Mutating a nanobody against a DUF2007 domain-containing protein

The target was a DUF2007 domain-containing protein from Streptosporangiales.

Target sequence: MDAIMMLGWLLEHDVNALIRVDAERGGIRPWTFHASGGPQDDRWTVRADAYSAEECLQQVRKALRAHGLDLPEQGS

Starting nanobody sequence: QVQLVESGGGLVQAGGSLRLSCAASGSTSSISWNGWYRQAPGKERELVAAIVTSDGETYYADSVKGRFTISRDNAKNTVYLQMNSLKPEDTAVYYCAAILRGSRRRYWGQGTQVTVSS

Predicted structure:
Amino acid sequence: MDAIMMLGWLLEHDVNALIRVDAERGGIRPWTFHASGGPQDDRWTVRADAYSAEECLQQVRKALRAHGLDLPEQGS
Amino acid sequence: QVQLVESGGGLVQAGGSLRLSCAASGSTSSISWNGWYRQAPGKERELVAAIVTSDGETYYADSVKGRFTISRDNAKNTVYLQMNSLKPEDTAVYYCAAILRGSRRRYWGQGTQVTVSS
């Protein structure tokens, strides 16, 4: 699954999200995913930081599933 | 729509065990996710454990890993939280939650108090 498709899916599920790379964190998990969702009186947030985009997307899947969002699987 | 009813809370000594239950009724066949949250006085509600219905994958907060176990009895539409090696910092109101497939809404129980005394 590519990051643009993932963000589109999250938008359809009313999730605020970003994927960011921080070049200044050189070699220290420069890929960041941040998301938030839920009703205003019951909001949740998740964050993942990773060394690669692929690792970041895998951590995103786990974090979102912990909050009840099941991303479509990428092909093997 | 679903209704969730927790049970099993109470007072327990540190090191002890409790098992919380969450019985679901209503549109239970559509439940795709179950979770347990807790909220201690002066703190934010936090996710403690979750289970995905389709494959049984589980998640645990770091503070409870190895001590708590979430499980689901599909025939009874009931979710459990087995809490072992309880500590005073586990004292909180525990809430069960469910998400229905295709819904953006979480359904909540009323909460059950767990108090761990030293």

All structures and outcomes described here were predicted computationally, and none was tested by experiment.

The first step was Arg106→Leu in the binder's CDR3 (numbering runs sequentially along each chain), and predicted affinity was compromised. The mutation exchanged a long, positively charged side chain for a shorter hydrophobic one. Neither the starting design nor the variant could be placed reliably on the target, so no particular contact could be blamed. The starting design remained the incumbent, the best design so far.

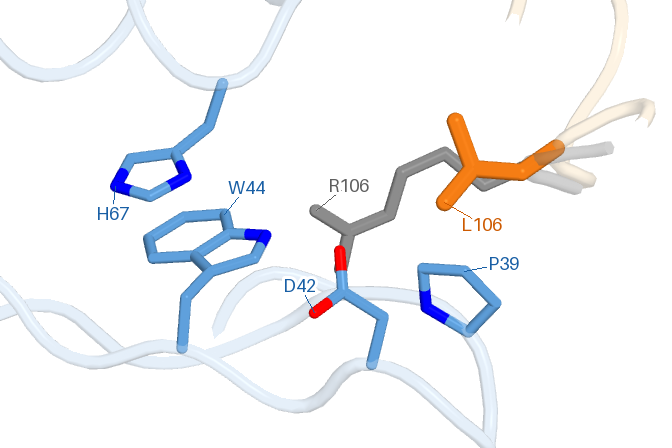
Arg106→Leu is shown with the old side chain in gray, the new one in orange, and target residues Pro39, Asp42, Trp44 and His67 in blue. The close-ups each come from a single predicted structure, whose polar contacts are dashed; the text follows the consensus of the predictions, so the two can differ.

Asp55→Arg, in CDR2, produced weaker predicted binding. It reversed the charge at this position and lengthened the side chain considerably. The docking remained uncertain, leaving no dependable contacts to explain the loss, and the mutation was dropped.

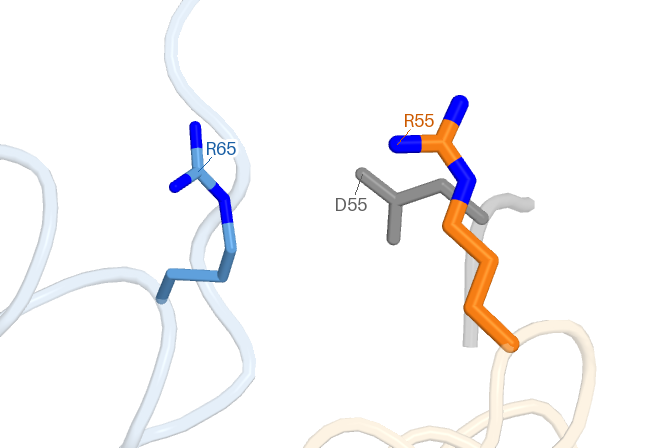
Asp55→Arg is shown with target Arg65.

The next mutation, Arg106→Tyr, was classed by the prediction as affinity-reducing. Tyrosine offers an aromatic ring and a hydroxyl in place of arginine's charge, but with no well-defined complex there was no telling what either group met. Arg106 stayed.

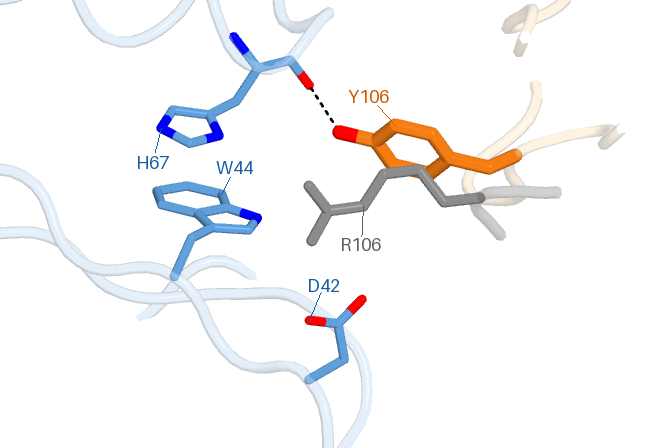
Arg106→Tyr appears with target residues Asp42, Trp44 and His67.

The computed effect of Arg106→Pro on binding was detrimental. Proline removes the charge, restricts the backbone and leaves no amide hydrogen to donate. Any of these could matter in CDR3, but the binder's position was too uncertain to choose among them, and the incumbent stood.

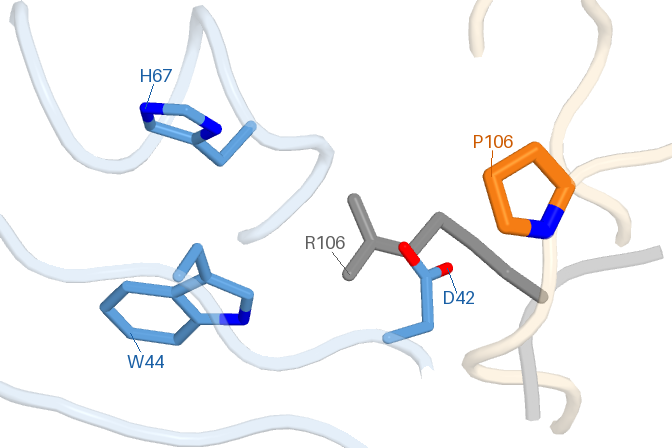
Arg106→Pro is drawn alongside target residues Asp42, Trp44 and His67.

With Tyr59→Leu in CDR2, the binder was expected to hold the target more weakly than the incumbent did. Leucine kept some hydrophobic character while giving up the flat ring and its hydroxyl. Neither design had a trustworthy binding mode from which to read a cause, and Tyr59 was retained.

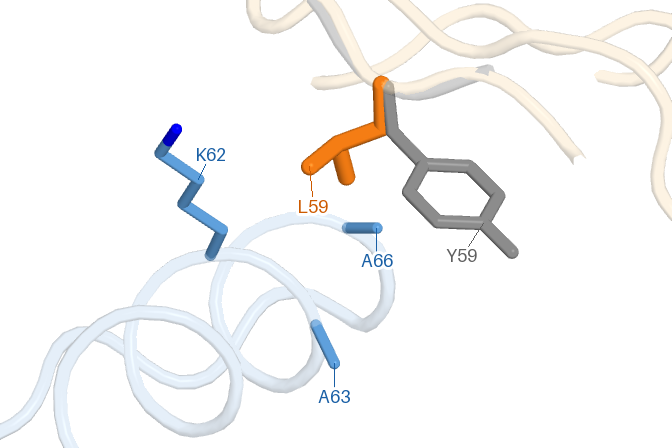
Tyr59→Leu is shown with target residues Lys62, Ala63 and Ala66, with the old binder superimposed on the new pose.

Carrying Ala50→Gly in CDR2, the binder was impaired in modelled binding. This took away a methyl group and allowed the backbone more freedom. The arrangement of the two proteins was still unresolved, so lost packing could not be told apart from added flexibility. Alanine was kept.

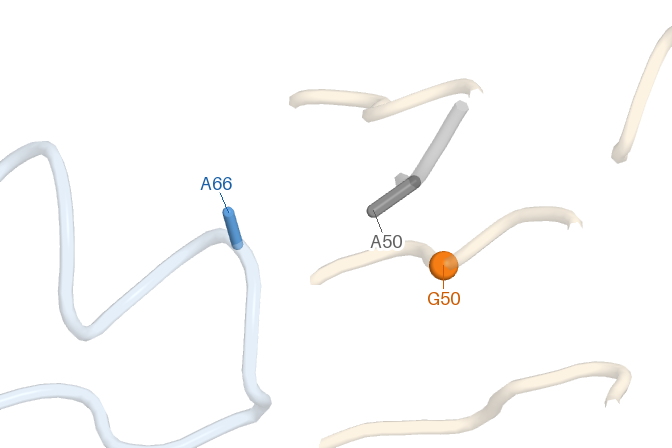
Ala50→Gly appears with target Ala66.

For Asp55→Gly, predicted affinity was compromised. Once more there were no reliable contacts to inspect. Since removing the side chain and reversing its charge had both hurt, one could tentatively infer that the aspartate was useful, and it stayed in place.

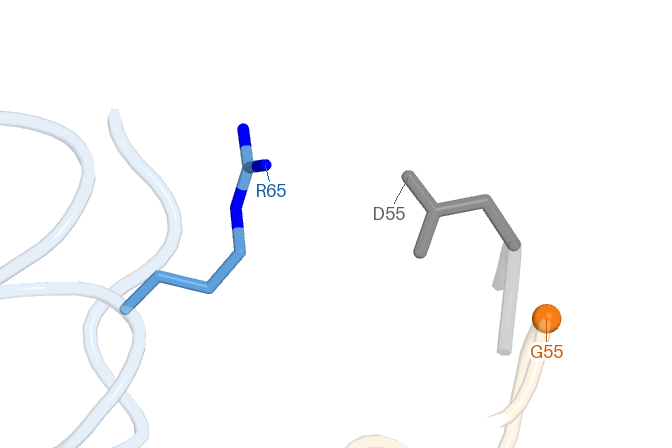
Asp55→Gly is drawn with target Arg65.

Trp33→Asn, in CDR1, produced far tighter predicted binding. With tryptophan the binder had found no convincing position, whereas now it docked in a defined way, with Asn33 hydrogen bonding to the backbone of target Arg65 near the end of a helix. Perhaps the bulky, rigid indole had obstructed this approach, while a slimmer polar side chain could reach the exposed main chain. The variant became the incumbent.

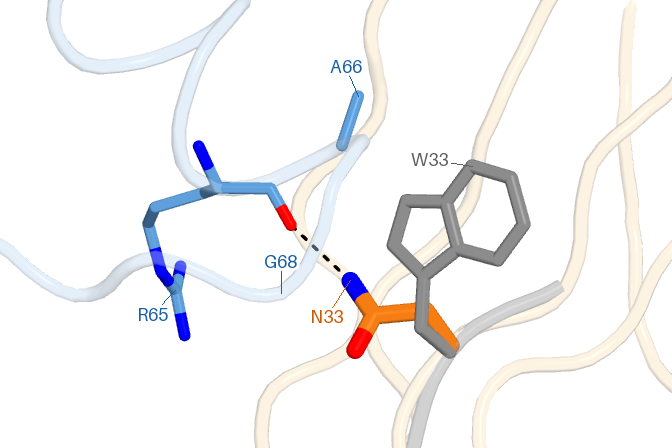
Trp33→Asn is shown with target residues Arg65, Ala66 and Gly68, with the old binder superimposed on the new pose.

On that background, Val52→Thr in CDR2 was classed as about affinity-neutral in the prediction. Valine had rested against target Arg65, and threonine, which has nearly the same branched shape, did likewise. Binder Glu57 also came to lie against that arginine. Neither the hydroxyl nor the extra packing brought an evident advantage, so the incumbent kept Val52.

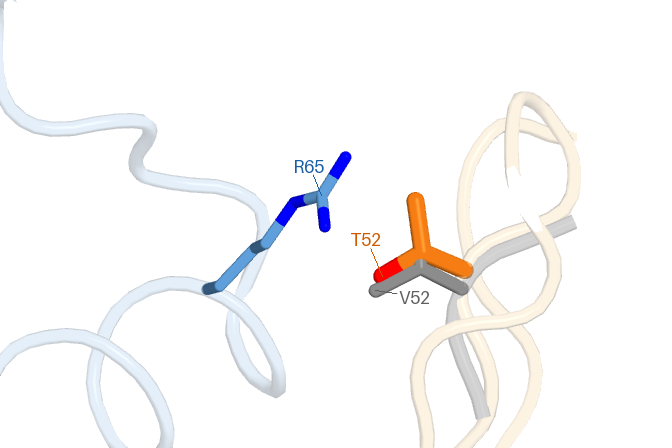
Val52→Thr appears with target Arg65.

The modelled effect of Arg106→Ser was detrimental. The arginine had formed a salt bridge with target Asp42, hydrogen bonded to the backbone of target Asp42 and Arg43, and leaned against target Asp42 and Trp44. Serine preserved the hydrogen bond from its own main chain to Asp42 and made one with its hydroxyl, but the rest disappeared. This acidic loop seemed to need arginine's reach and charge, and the mutation was discarded.

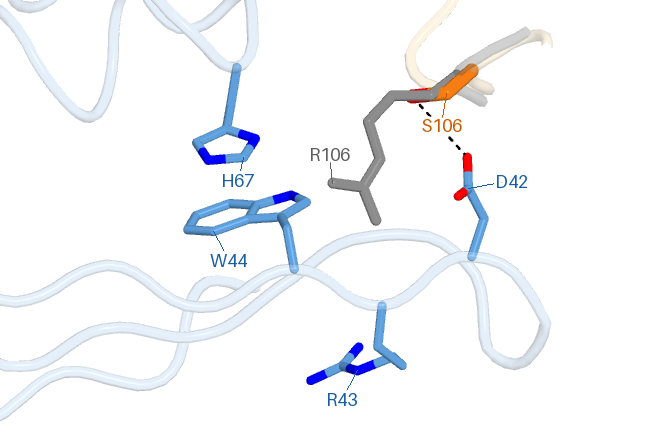
Arg106→Ser is drawn with target residues Asp42, Arg43, Trp44 and His67.

The variant with Ile99→Tyr, in CDR3, was expected to bind more tightly than the incumbent. Isoleucine had simply packed against target His67, while tyrosine both packed against it and hydrogen bonded to it, a combination well suited to a flat, polar imidazole. That apparently outweighed several losses elsewhere: the hydrogen bonds from binder Tyr37 to target His67 and from binder Trp108 to target Asp42, and the contact of binder Tyr59 with target Ala66. Tyr99 was carried forward along with Asn33.

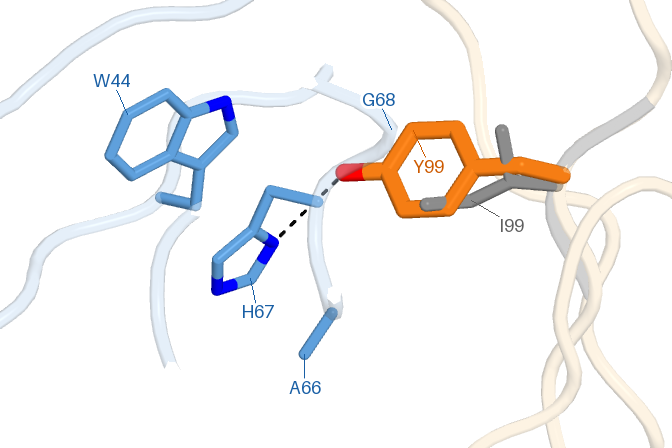
Ile99→Tyr is shown with target residues Trp44, Ala66, His67 and Gly68.

Carrying Tyr99→His, the binder was impaired in predicted binding. Histidine still lay against target His67 and also touched Gly68, but its hydrogen bond went to the backbone of His67 instead of the side chain. Binder Tyr59 regained target Ala66 and binder Arg104 formed a salt bridge with target Asp14, while binder Tyr37 lost its packing against target His67 and binder Asp62 its salt bridge with target Arg29. The shorter ring may have engaged His67 less well, although so much rearrangement made the cause hard to isolate. Tyr99 stayed.

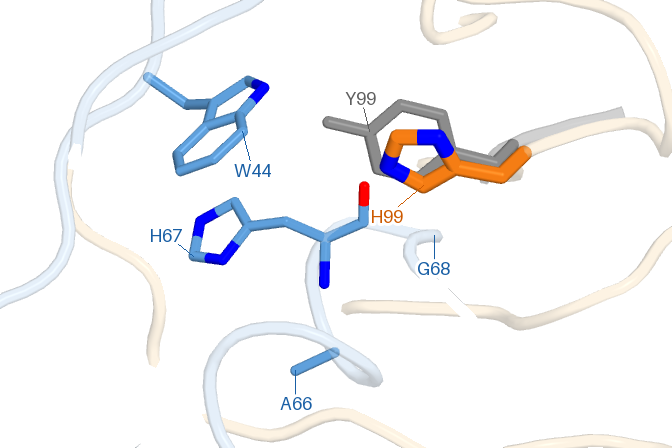
Tyr99→His appears with target residues Trp44, Ala66, His67 and Gly68.

For Val52→Arg, computed affinity was severely compromised. Where valine had offered target Arg65 a neutral surface, the new arginine put a positive charge next to it. It did form a salt bridge with target Asp70, but the one between binder Asp55 and target Arg65 was lost. Repulsion and the broken pairing probably cost much more than the new bridge returned, and the incumbent stood.

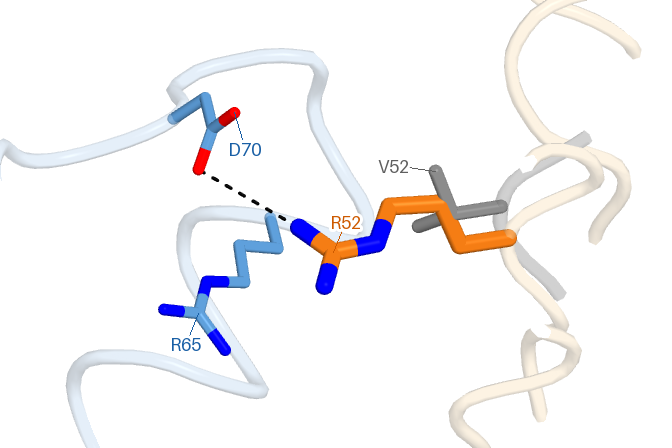
Val52→Arg is drawn with target residues Arg65 and Asp70.

Val52→Ile left predicted binding essentially unaltered. Isoleucine sat against target Arg65 as valine had. Hydrogen bonds returned between binder Tyr37 and target His67 and between binder Trp108 and target Asp42, while the one from binder Tyr99 to His67 vanished. Together with the threonine result, this suggested that position 52 tolerated uncharged, branched side chains of modest size. Valine was retained.

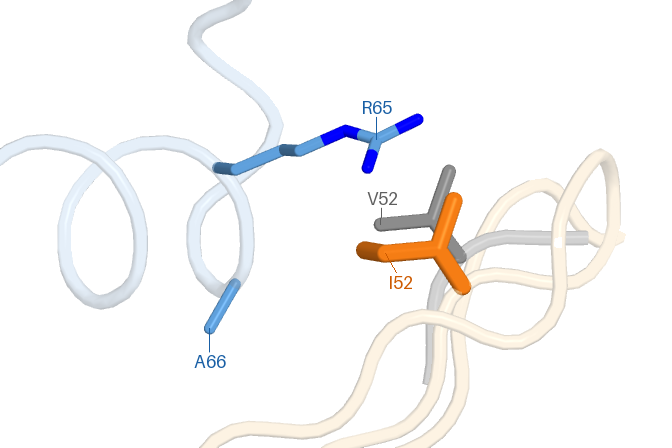
Val52→Ile is shown with target residues Arg65 and Ala66.

The predicted effect of Asp55→Glu was strongly detrimental. Glutamate made a salt bridge with target Arg65 just as aspartate had, and the binder even gained hydrogen bonds from Arg106 to the backbone of target Asp42 and from Trp108 to the same residue. The contacts therefore did not explain the result. The extra methylene may have strained the geometry or added unwanted flexibility, but that was conjecture. Asp55 stayed.

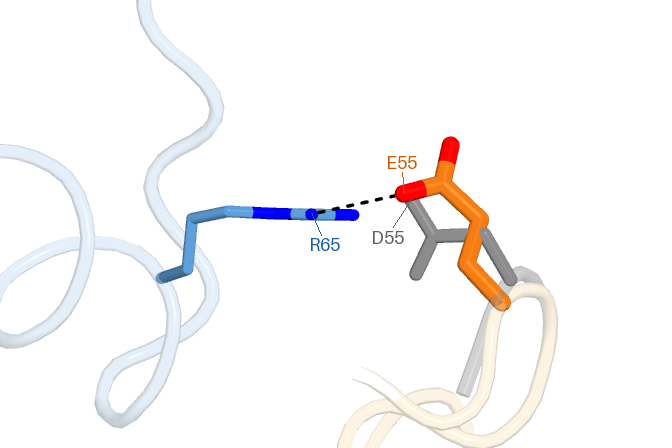
Asp55→Glu appears with target Arg65.

With Arg105→Glu in CDR3, the binder was expected to bind more weakly than the incumbent. Arg105 had formed a salt bridge with target Asp41, whereas glutamate found no lasting partner. Its neighbor Arg106 also lost its main-chain hydrogen bond to target Asp42, although binder Trp108 gained a hydrogen bond to that aspartate. A carboxylate was presumably a poor match for an already acidic loop, and the mutation was dropped.

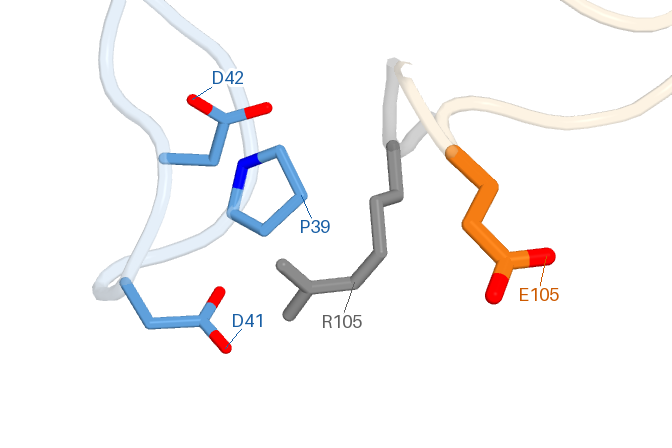
Arg105→Glu is drawn with target residues Pro39, Asp41 and Asp42.

Carrying Arg106→His, the binder was greatly impaired in modelled binding. In the incumbent, Arg106 held target Asp42 through a salt bridge, packing and a main-chain hydrogen bond, and also bonded to the backbone of target Arg43. With histidine, the binder no longer docked convincingly at all. Being shorter and mostly uncharged, histidine probably could not anchor this loop, a reading consistent with the other replacements tried here. The arginine was kept.

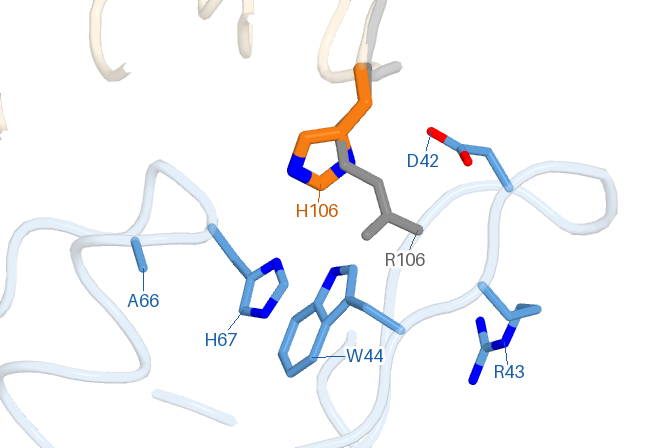
Arg106→His is shown with target residues Asp42, Arg43, Trp44, Ala66 and His67, with the variant superimposed on the earlier design's pose.

For Asn33→Arg, predicted affinity was improved. In the incumbent, Asn33 only grazed target Arg65, Ala66 and Gly68. Arginine hydrogen bonded to the backbone of Arg65, lay across Gly68 and reached target Asp70 to form a salt bridge. Elsewhere, binder Arg106 gained a hydrogen bond to the backbone of target Asp42, and binder Trp108 one to its side chain. The new charge sat close to that of target Arg65, but unlike arginine at position 52 it left the bridge from binder Asp55 intact, which may be why the gains prevailed. This variant became the incumbent.

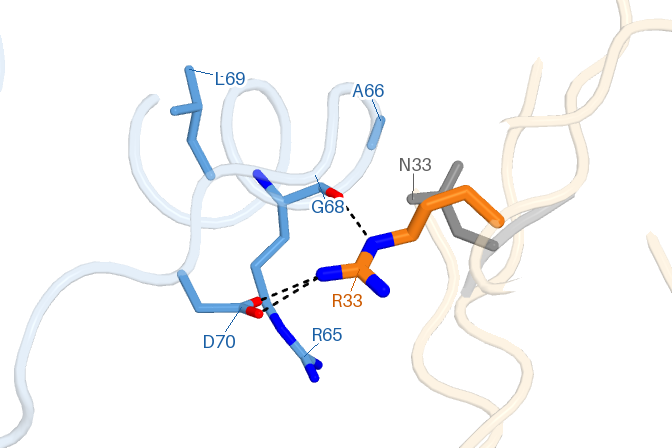
Asn33→Arg appears with target residues Arg65, Ala66, Gly68, Leu69 and Asp70.

Tyr99→Glu produced far weaker predicted binding. Tyrosine had supplied both packing and a hydrogen bond to target His67, and with glutamate the complex lost any dependable arrangement. There were thus no new contacts to interpret, but since isoleucine and histidine had each supported a defined complex, losing the packing surface or introducing a negative charge was a plausible cause. Tyr99 was retained.

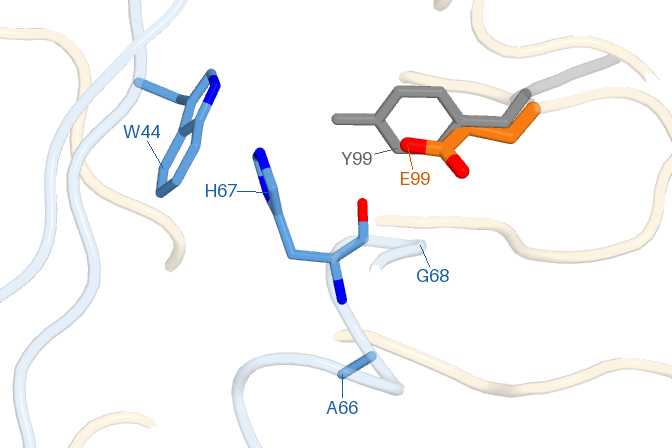
Tyr99→Glu is drawn with target residues Trp44, Ala66, His67 and Gly68.

The best design overall carried Trp33→Arg, reached by way of asparagine, and Ile99→Tyr. It was predicted to bind far better than the starting nanobody, and its interface was modelled with confidence.

Final sequence: QVQLVESGGGLVQAGGSLRLSCAASGSTSSISRNGWYRQAPGKERELVAAIVTSDGETYYADSVKGRFTISRDNAKNTVYLQMNSLKPEDTAVYYCAAYLRGSRRRYWGQGTQVTVSS

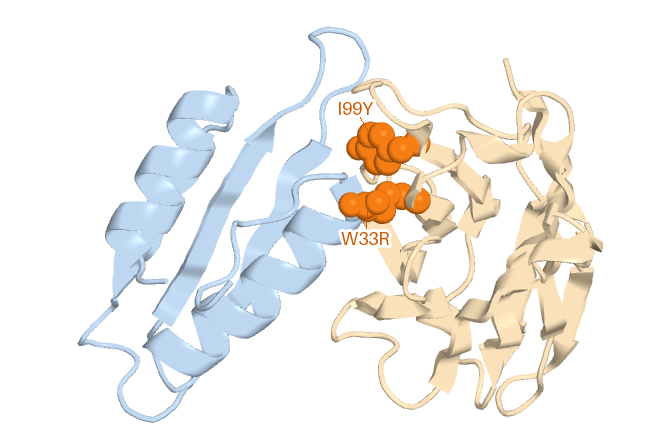
The whole final complex is shown with the target in pale blue, the binder in pale orange and the side chains that differ from the start as orange spheres.

Taken together, the predictions favored a binder that met the target's acidic loop with positive charge and its basic helix with negative charge. At the loop, binder Arg105 paired with target Asp41 and binder Arg106 with target Asp42, supported by binder Arg104 against target Pro39 and a hydrogen bond from framework Trp108 to Asp42. Arginine outperformed every alternative tried at position 106.

Along the helix, the predictions favored aspartate specifically at binder position 55, paired with target Arg65, and a modest uncharged side chain at position 52, where valine, threonine and isoleucine fared about equally. Binder Glu57 added salt bridges to target Arg61 and Arg65, though it was never varied. Binder Tyr59 lay against target Lys62 and Ala63, and binder Ala50 against target Ala66, and each was preferred to the replacement tried. At the end of the helix, tyrosine was the best residue tried at binder position 99, offering target His67 both a ring and a hydrogen bond, with further packing from framework Tyr37. Binder position 33 did best with arginine, a flexible hydrogen-bond donor long enough to reach both the target backbone and Asp70.

The predictions disfavored tryptophan at binder position 33, arginine at 52, glutamate at 99 or 105, and every replacement tried for Asp55 or Arg106. A salt bridge alone was no assurance of better predicted binding: Arg52 made a new one and Glu55 kept the old one, yet both fared far worse than the residues they replaced.